Engineer: How does a nanobody grip a surface of strands and loops that mixes greasy side chains, bare backbone and acidic groups? That is the problem posed by this DUF5818 domain-containing protein from Sphingomonas.

The target sequence is MLMIGAWIDETGTLIRNGDSFAFRRDLGGRYALELRCTPAGLVEQRVRLIGTLVGDNLVNADGVTPA

The starting nanobody is EVQLAESGGGLVEPGGSLRLSCAASGRTISNNPMGWGRQAPGKQRELVATILPDGRAYYVDSVKGRFTISRDNAKNTVYLQMNSLKPEDTAVYYCNAREVEGFIPLGTSWGQGTQVTVSS

Backbone model:
């Protein structure tokens, strides 16, 4: 189990939900995301998410890149 | 690529304090998430503290209220202030950096560690 403050490095799918983003984990479940900018061309694509768990299933993303 | 050098470890009595420093070189760390982990003999490395570029800090439950992570971007350095130390805090403490370039992750770097020993 990951604790708040843990570093996240996972693959999954980047999903847009209105004005926000989520990450559907390959391992199951979702993270809500704090993104500083929208990665062009990656919505609904498989991505590698690097970030920090900052709340219950909430990740502050440092990077989102094609998987 | 960032290089991380920890210092400030030592032997201290229970209830004492130590301040660890992590000097970074090769890359400015002001935009990088930084953290501290620790590894006791025969155990897996565990997270201790994380600090984000925006200043938010996070701690594992076992150190909350006792440890404080901070950064000084002008010195390219991260600190861990450890108060009310317990024998259970005995470990090698490692600094870490999440390396990114823009929005592209480059990996995680760890230092070589500094020993902290808490014993009466």
């Amino acid at each position: 189990m990951l604790m708040i403050g843990a570093w996240i490095d996972e693959t999954g799918t980047l999903i847009r939900n209105g004005d926000s983003f989520a990450f559907r984990r390959d391992l199951g479940g979702r993270y809500a995301l704090e993104l500083r900018c929208t990665p062009a061309g990656l919505v609904e694509q498989r991505v590698r998410l690097i970030g920090t768990l900052v709340g219950d299933n909430l990740v502050n993303a440092d990077g989102v890149t094609p998987a | 690529e960032v290089q991380l050098a920890e210092s400030g470890g030592g032997l201290v009595e229970p209830g004492g304090s130590l301040r660890l420093s992590c000097a970074a070189s090769g890359r400015t760390i002001s935009n990088n998430p930084m953290g501290w982990g620790r590894q006791a003999p025969g155990k897996q490395r565990e997270l201790v503290a994380t600090i984000l570029p925006d200043g938010r800090a996070y701690y594992v439950d076992s150190v909350k209220g006792r440890f404080t992570i901070s950064r000084d971007n002008a010195k390219n350095t991260v600190y861990l202030q450890m108060n009310s130390l317990k024998p259970e805090d005995t470990a090698v403490y490692y600094c870490n950096a999440r390396e990114v370039e823009g929005f592209i992750p480059l990996g995680t770097s760890w230092g070589q560690g500094t020993q902290v020993t808490v014993s009466s």

Analyst: All structures and binding outcomes here come from a predictive model, not from measurement. Numbering is sequential along each chain, rather than an antibody scheme.

Engineer: The start, our first working design, has no reliable pose to read contacts from. Does binding get worse or better with arginine 98 to alanine and proline 105 to valine, both in CDR3?

Analyst: Worse, the model predicts. The pose remains uncertain, so contacts offer no explanation.

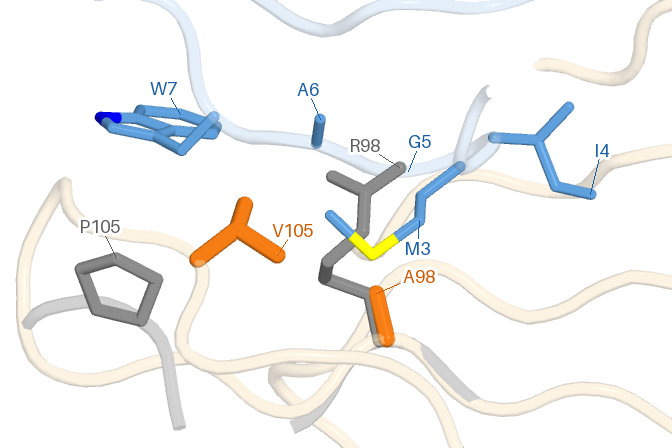
Mutations to Ala98 and Val105 near target Gly5 and Trp7, with old side chains gray, new ones orange and target residues blue. Each close-up shows one of several predicted models, with close polar atoms joined by dashes; the text follows the consensus of the predictions, so the two can differ.

Engineer: Say we combine proline 33 to valine in CDR1 with arginine 98 to tyrosine. Gain, loss or no real change?

Analyst: A predicted loss, again without a pose to interpret.

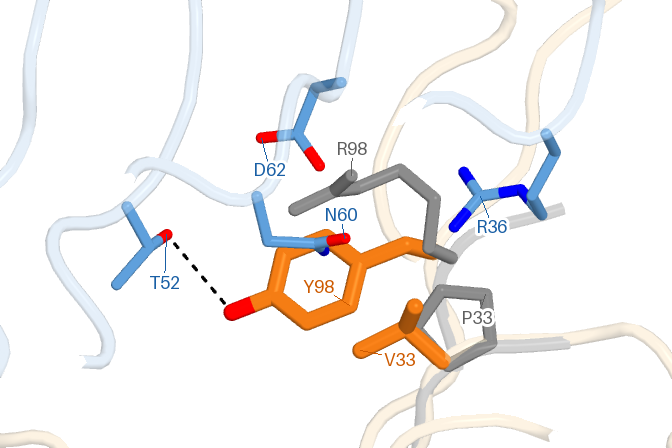
Mutations to Val33 and Tyr98 near target Thr52 and Asp62.

Engineer: In CDR2, do tyrosine 58 to leucine and tyrosine 59 to isoleucine together gain affinity?

Analyst: Yes, predicted affinity improves, and this becomes the working design. A pose emerges with Leu58 against target Ile4, Gly5 and Val54, while Ile59 makes no consistent contact. Leucine plausibly suits that nonpolar patch, though either mutation could contribute.

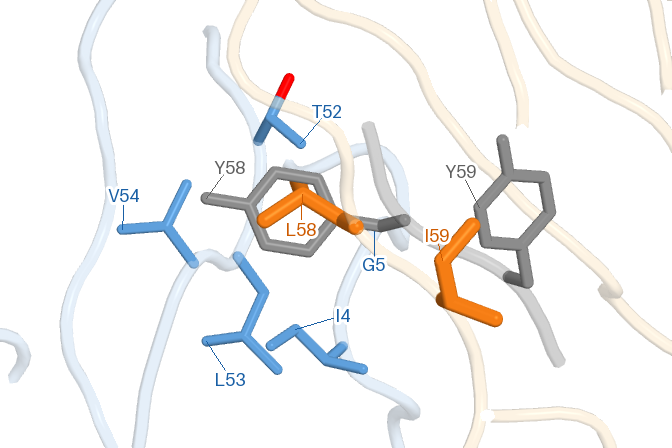
Mutations to Leu58 and Ile59 near target Ile4, Gly5 and Val54.

Engineer: CDR2's Thr50 rests on target Gly5 and hydrogen-bonds to its backbone. Is threonine 50 to serine harmful or helpful?

Analyst: Harmful, in the model. Serine keeps the bond but loses the packing, which suggests threonine's methyl group matters.

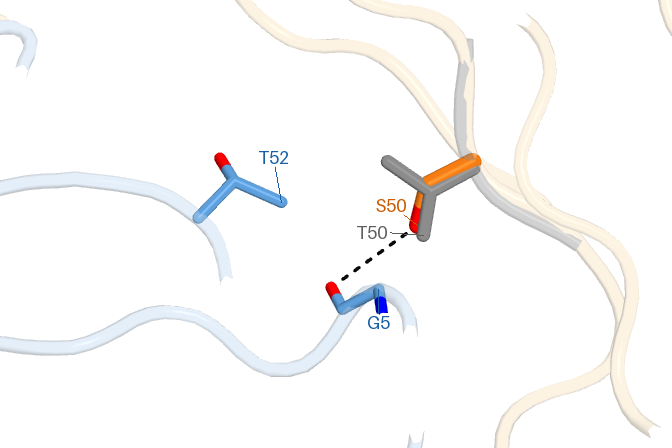
Mutation to Ser50 near target Gly5 and Thr52.

Engineer: Leu58 covers that patch, and Pro105 touches target Arg48 and Ile50. Would leucine 58 to valine with proline 105 to alanine bind more strongly or weakly?

Analyst: More weakly, by prediction. Val58 misses target Val54, Ala105 misses Arg48, and the binder's Thr50 lets go of Gly5. New CDR3 contacts elsewhere apparently cannot compensate for the smaller side chains.

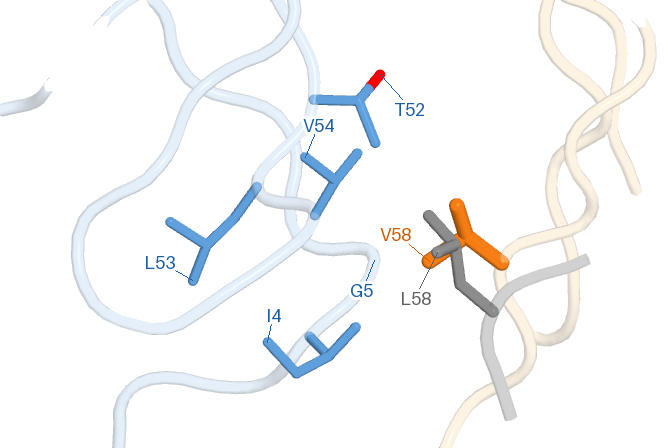
Mutation to Val58 near target Ile4, Gly5 and Val54.

Engineer: CDR2's Arg56 forms a salt bridge with target Glu34, and CDR3's Val100 touches target Ile50. Worse or better with arginine 56 to lysine and valine 100 to isoleucine?

Analyst: Most likely worse. Both are conservative mutations, yet the model no longer settles on a pose. Neither can be blamed individually.

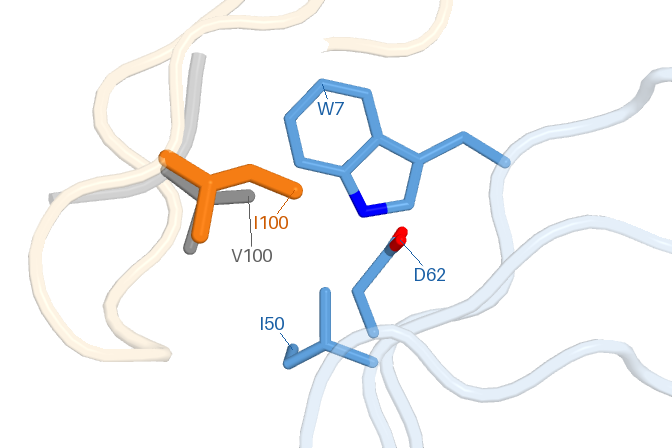
Mutation to Ile100 near target Trp7, Ile50 and Asp62.

Engineer: Pro33 lies against target Asp62. Say we make proline 33 to arginine. Gain or loss?

Analyst: A computed loss. Arginine touches target Thr52 instead of pairing with the aspartate, while binder Thr50 loses its hydrogen bond and Val100 leaves target Ile50. The long side chain may unsettle the fit.

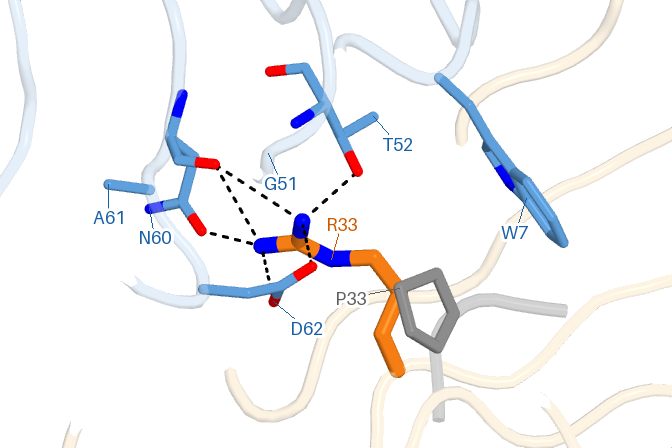
Mutation to Arg33 near target Thr52 and Asp62.

Engineer: Arg98 lies on target Trp7 and hydrogen-bonds to the Gly5 backbone, while Leu58 still covers its patch. Does leucine 58 to valine plus arginine 98 to phenylalanine raise affinity?

Analyst: No, predicted affinity falls sharply, and no dependable pose remains. Phenylalanine cannot donate that hydrogen bond, but valine may share the blame.

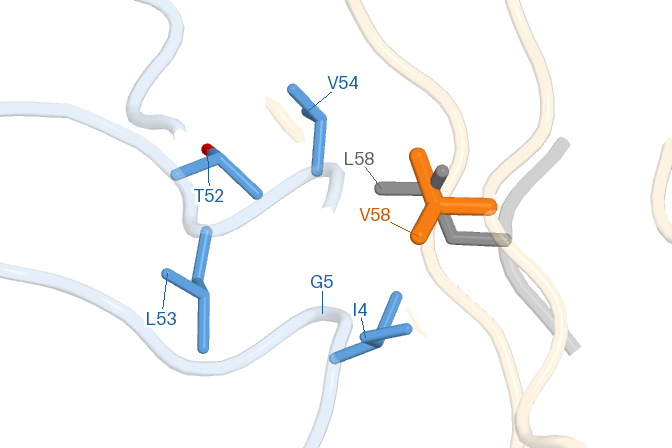
Mutation to Val58 near target Ile4, Thr52 and Val54.

Engineer: Pro33 meets target Asp62, and Pro105 meets Arg48 and Ile50. Are proline 33 to tyrosine and proline 105 to isoleucine harmful or helpful together?

Analyst: Harmful, the prediction says, and the pose becomes uncertain. The loops might need proline's rigidity or compactness.

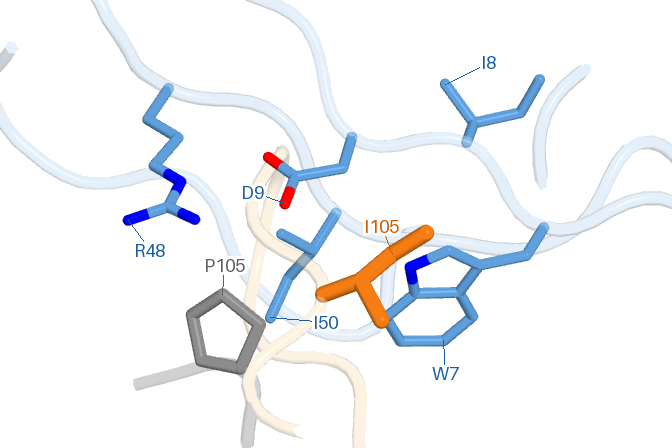
Mutation to Ile105 near target Arg48 and Ile50, overlaid on the earlier pose.

Engineer: Leu58 touches target Ile4, Gly5 and Val54. Would leucine 58 to phenylalanine give a stronger or weaker binder?

Analyst: Much stronger, as modelled, making this the working design. The ring keeps those contacts and adds target Thr52. The pose shifts: framework Leu47 and Thr50 move from target Gly5 to Trp7, with Thr50 hydrogen-bonding to it, although binder Asp54 approaches the like-charged target Glu34. A broad nonpolar face probably fills the patch better. The original tyrosine had a ring too, so its hydroxyl or neighboring Tyr59 may have interfered.

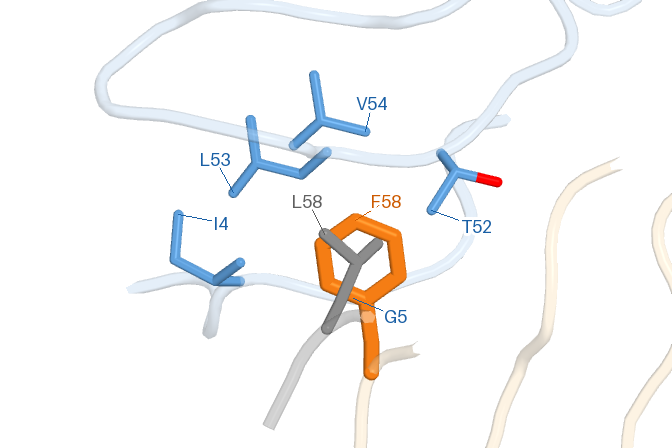
Mutation to Phe58 near target Ile4, Gly5, Thr52 and Val54.

Engineer: Arg98 now lies on target Trp7, hydrogen-bonds to Thr52 and forms a salt bridge with Asp62. CDR3's Phe103 touches target Leu35, Gly63 and Val64. Worse or better with arginine 98 to asparagine and phenylalanine 103 to threonine?

Analyst: Far worse, most likely, with no trustworthy pose. A charge and a large nonpolar surface disappear together, and either could matter.

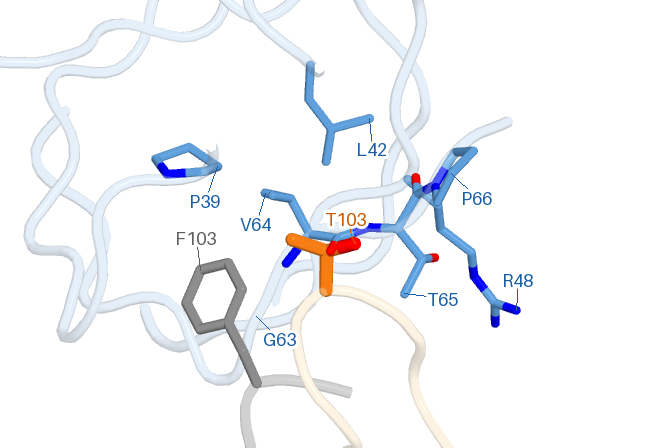
Mutation to Thr103 near target Gly63 and Val64, overlaid on the earlier pose.

Engineer: CDR3's Asn96 also touches target Trp7. Say we try asparagine 96 to leucine. Gain or loss?

Analyst: A large predicted loss. Leucine still touches Trp7, but binder Leu47 loses it, and Thr50's hydrogen bond returns to the target's Gly5 backbone. Greasier chemistry here seems to disturb the neighbors.

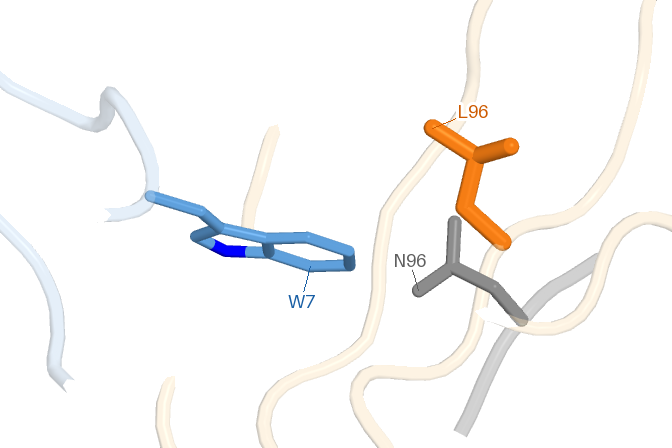
Mutation to Leu96 beside target Trp7.

Engineer: With Phe103 against target Leu35, Gly63 and Val64, is phenylalanine 103 to tryptophan a gain-of-affinity mutation?

Analyst: No, it greatly reduces computed affinity. Tryptophan leaves Val64 and spreads onto target Arg36, Cys37, Ala61 and Asp62, but binder Leu47 and Thr50 lose Trp7. The bigger ring may lever the binder out of position.

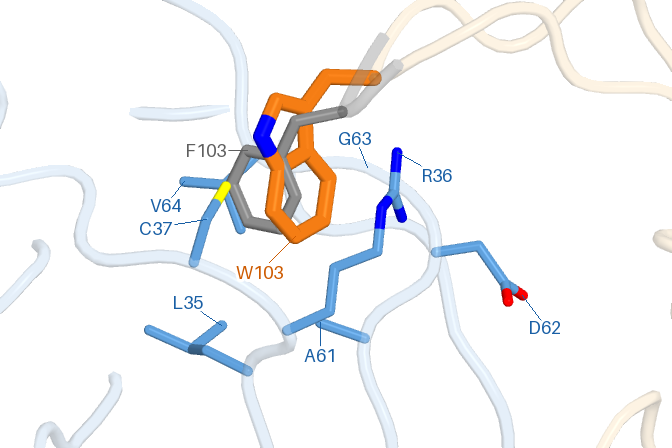
Mutation to Trp103 near target Leu35, Arg36, Cys37 and Asp62.

Engineer: Thr50 hydrogen-bonds to target Trp7, and the backbone of CDR3's Gly102 to target Arg36. Is threonine 50 to serine with glycine 102 to alanine harmful or helpful?

Analyst: Very harmful, by prediction. Both bonds vanish, and Ser50 only grazes target Gly5. Binder Leu47 leaves Trp7 and Phe58 leaves Thr52, so the disruption spreads, whichever mutation drives it.

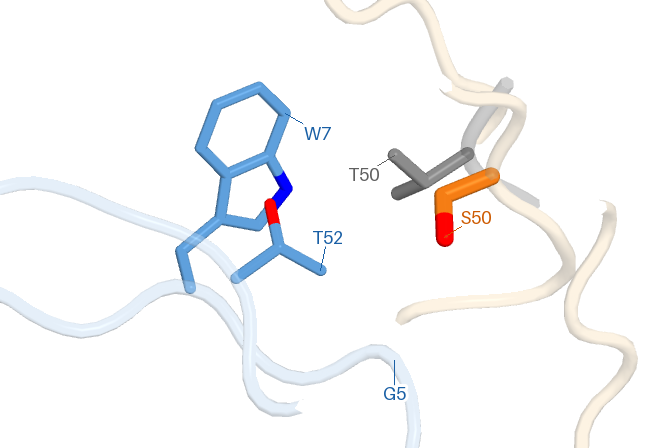
Mutation to Ser50 near target Gly5, Trp7 and Thr52.

Engineer: Arg98 connects target Trp7, Thr52 and Asp62. Stronger or weaker with arginine 98 to methionine alone?

Analyst: Much weaker, in the model. Methionine touches target Trp7, Gly51 and Asp62, but offers neither the salt bridge nor the hydrogen bond, and the pose shifts. Packing alone appears insufficient.

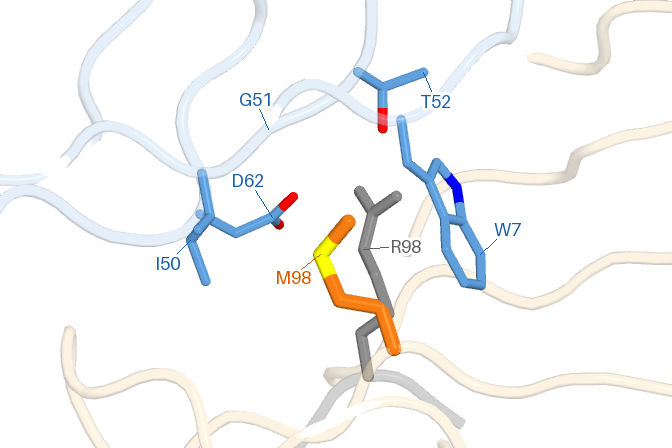
Mutation to Met98 near target Trp7, Gly51 and Asp62.

Engineer: From those same contacts, does binding get worse or better with arginine 98 to serine?

Analyst: Far worse is the prediction, and the pose is unresolved. Serine is polar, but presumably lacks the necessary reach and charge.

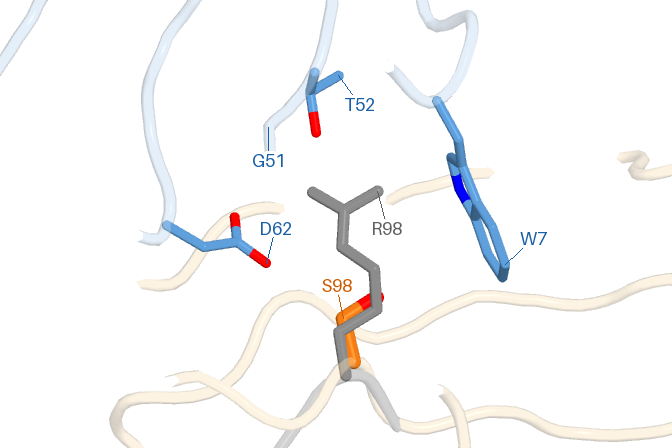
Mutation to Ser98 near target Trp7, Thr52 and Asp62, overlaid on the earlier pose.

Engineer: Say we change Trp7's hydrogen-bond partner in the binder, threonine 50 to alanine. Gain or loss?

Analyst: A large modelled loss. Alanine has no hydroxyl and merely brushes target Gly5. The pose shifts, separating binder Leu47 from Trp7 and Phe58 from Thr52. Given the serine results, threonine probably contributes both shape and bonding.

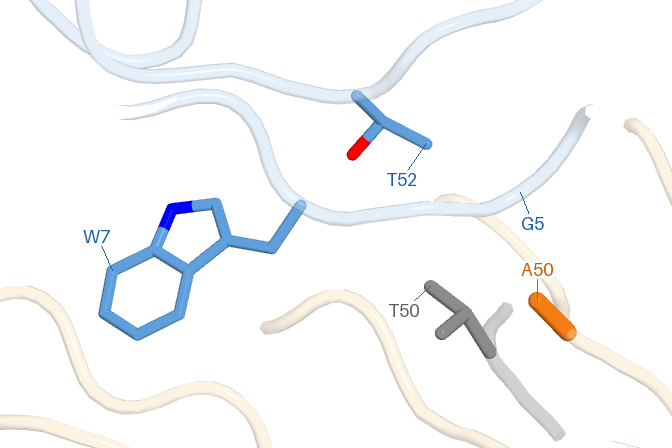
Mutation to Ala50 near target Gly5 and Trp7.

Engineer: CDR1's Thr28 and Asn32 make no lasting target contact. Do threonine 28 to serine and asparagine 32 to phenylalanine gain affinity?

Analyst: Yes, predicted affinity improves, and both are kept. Neither new residue steadily touches the target, so their contacts do not explain the gain.

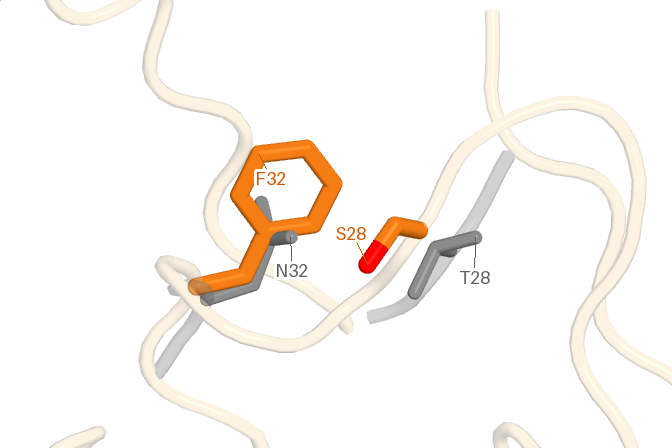
Mutations to Ser28 and Phe32, with no target residue close enough to draw.

Engineer: Which design comes out best overall?

Analyst: That last variant, carrying Ser28, Phe32, Phe58 and Ile59. It has a confidently modelled interface and is predicted to bind far better than the start.

Its sequence is EVQLAESGGGLVEPGGSLRLSCAASGRSISNFPMGWGRQAPGKQRELVATILPDGRAFIVDSVKGRFTISRDNAKNTVYLQMNSLKPEDTAVYYCNAREVEGFIPLGTSWGQGTQVTVSS

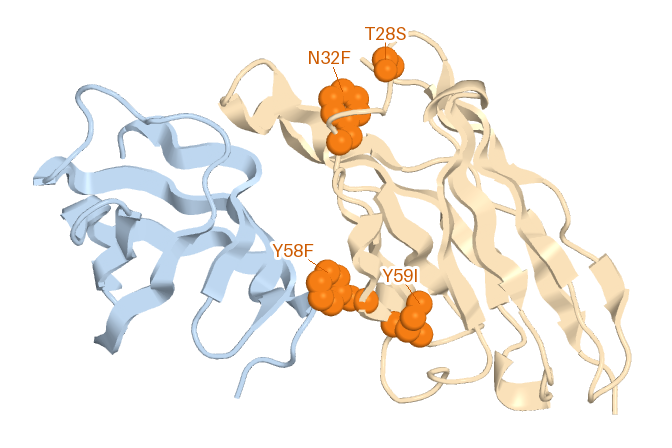
The final complex, with the target pale blue, the binder pale orange and mutated side chains as orange spheres.

Engineer: So what does this target want from a binder?

Analyst: The predictions favor phenylalanine at binder position 58, covering target Ile4, Gly5, Thr52 and Val54. They favor arginine at 98, which lies on target Trp7, pairs with Asp62 and hydrogen-bonds to Thr52 and, in the final design, the Gly51 backbone. Binder Thr50 hydrogen-bonds to Trp7, with Leu47 and Asn96 packed against the same residue.

Around that core, they favor compact Pro33 against target Asp62, and phenylalanine over tryptophan at 103, which ends up against target Cys37 and Pro39. Binder Arg56, paired with target Glu34, and Val100, Gly102 and Pro105 look worth keeping, though they were only changed alongside other residues.

The predictions argue against shrinking binder position 50 or 58, removing the charge at 98, or adding bulk or grease that pulls the binder's Leu47 and Thr50 away from the target's Trp7.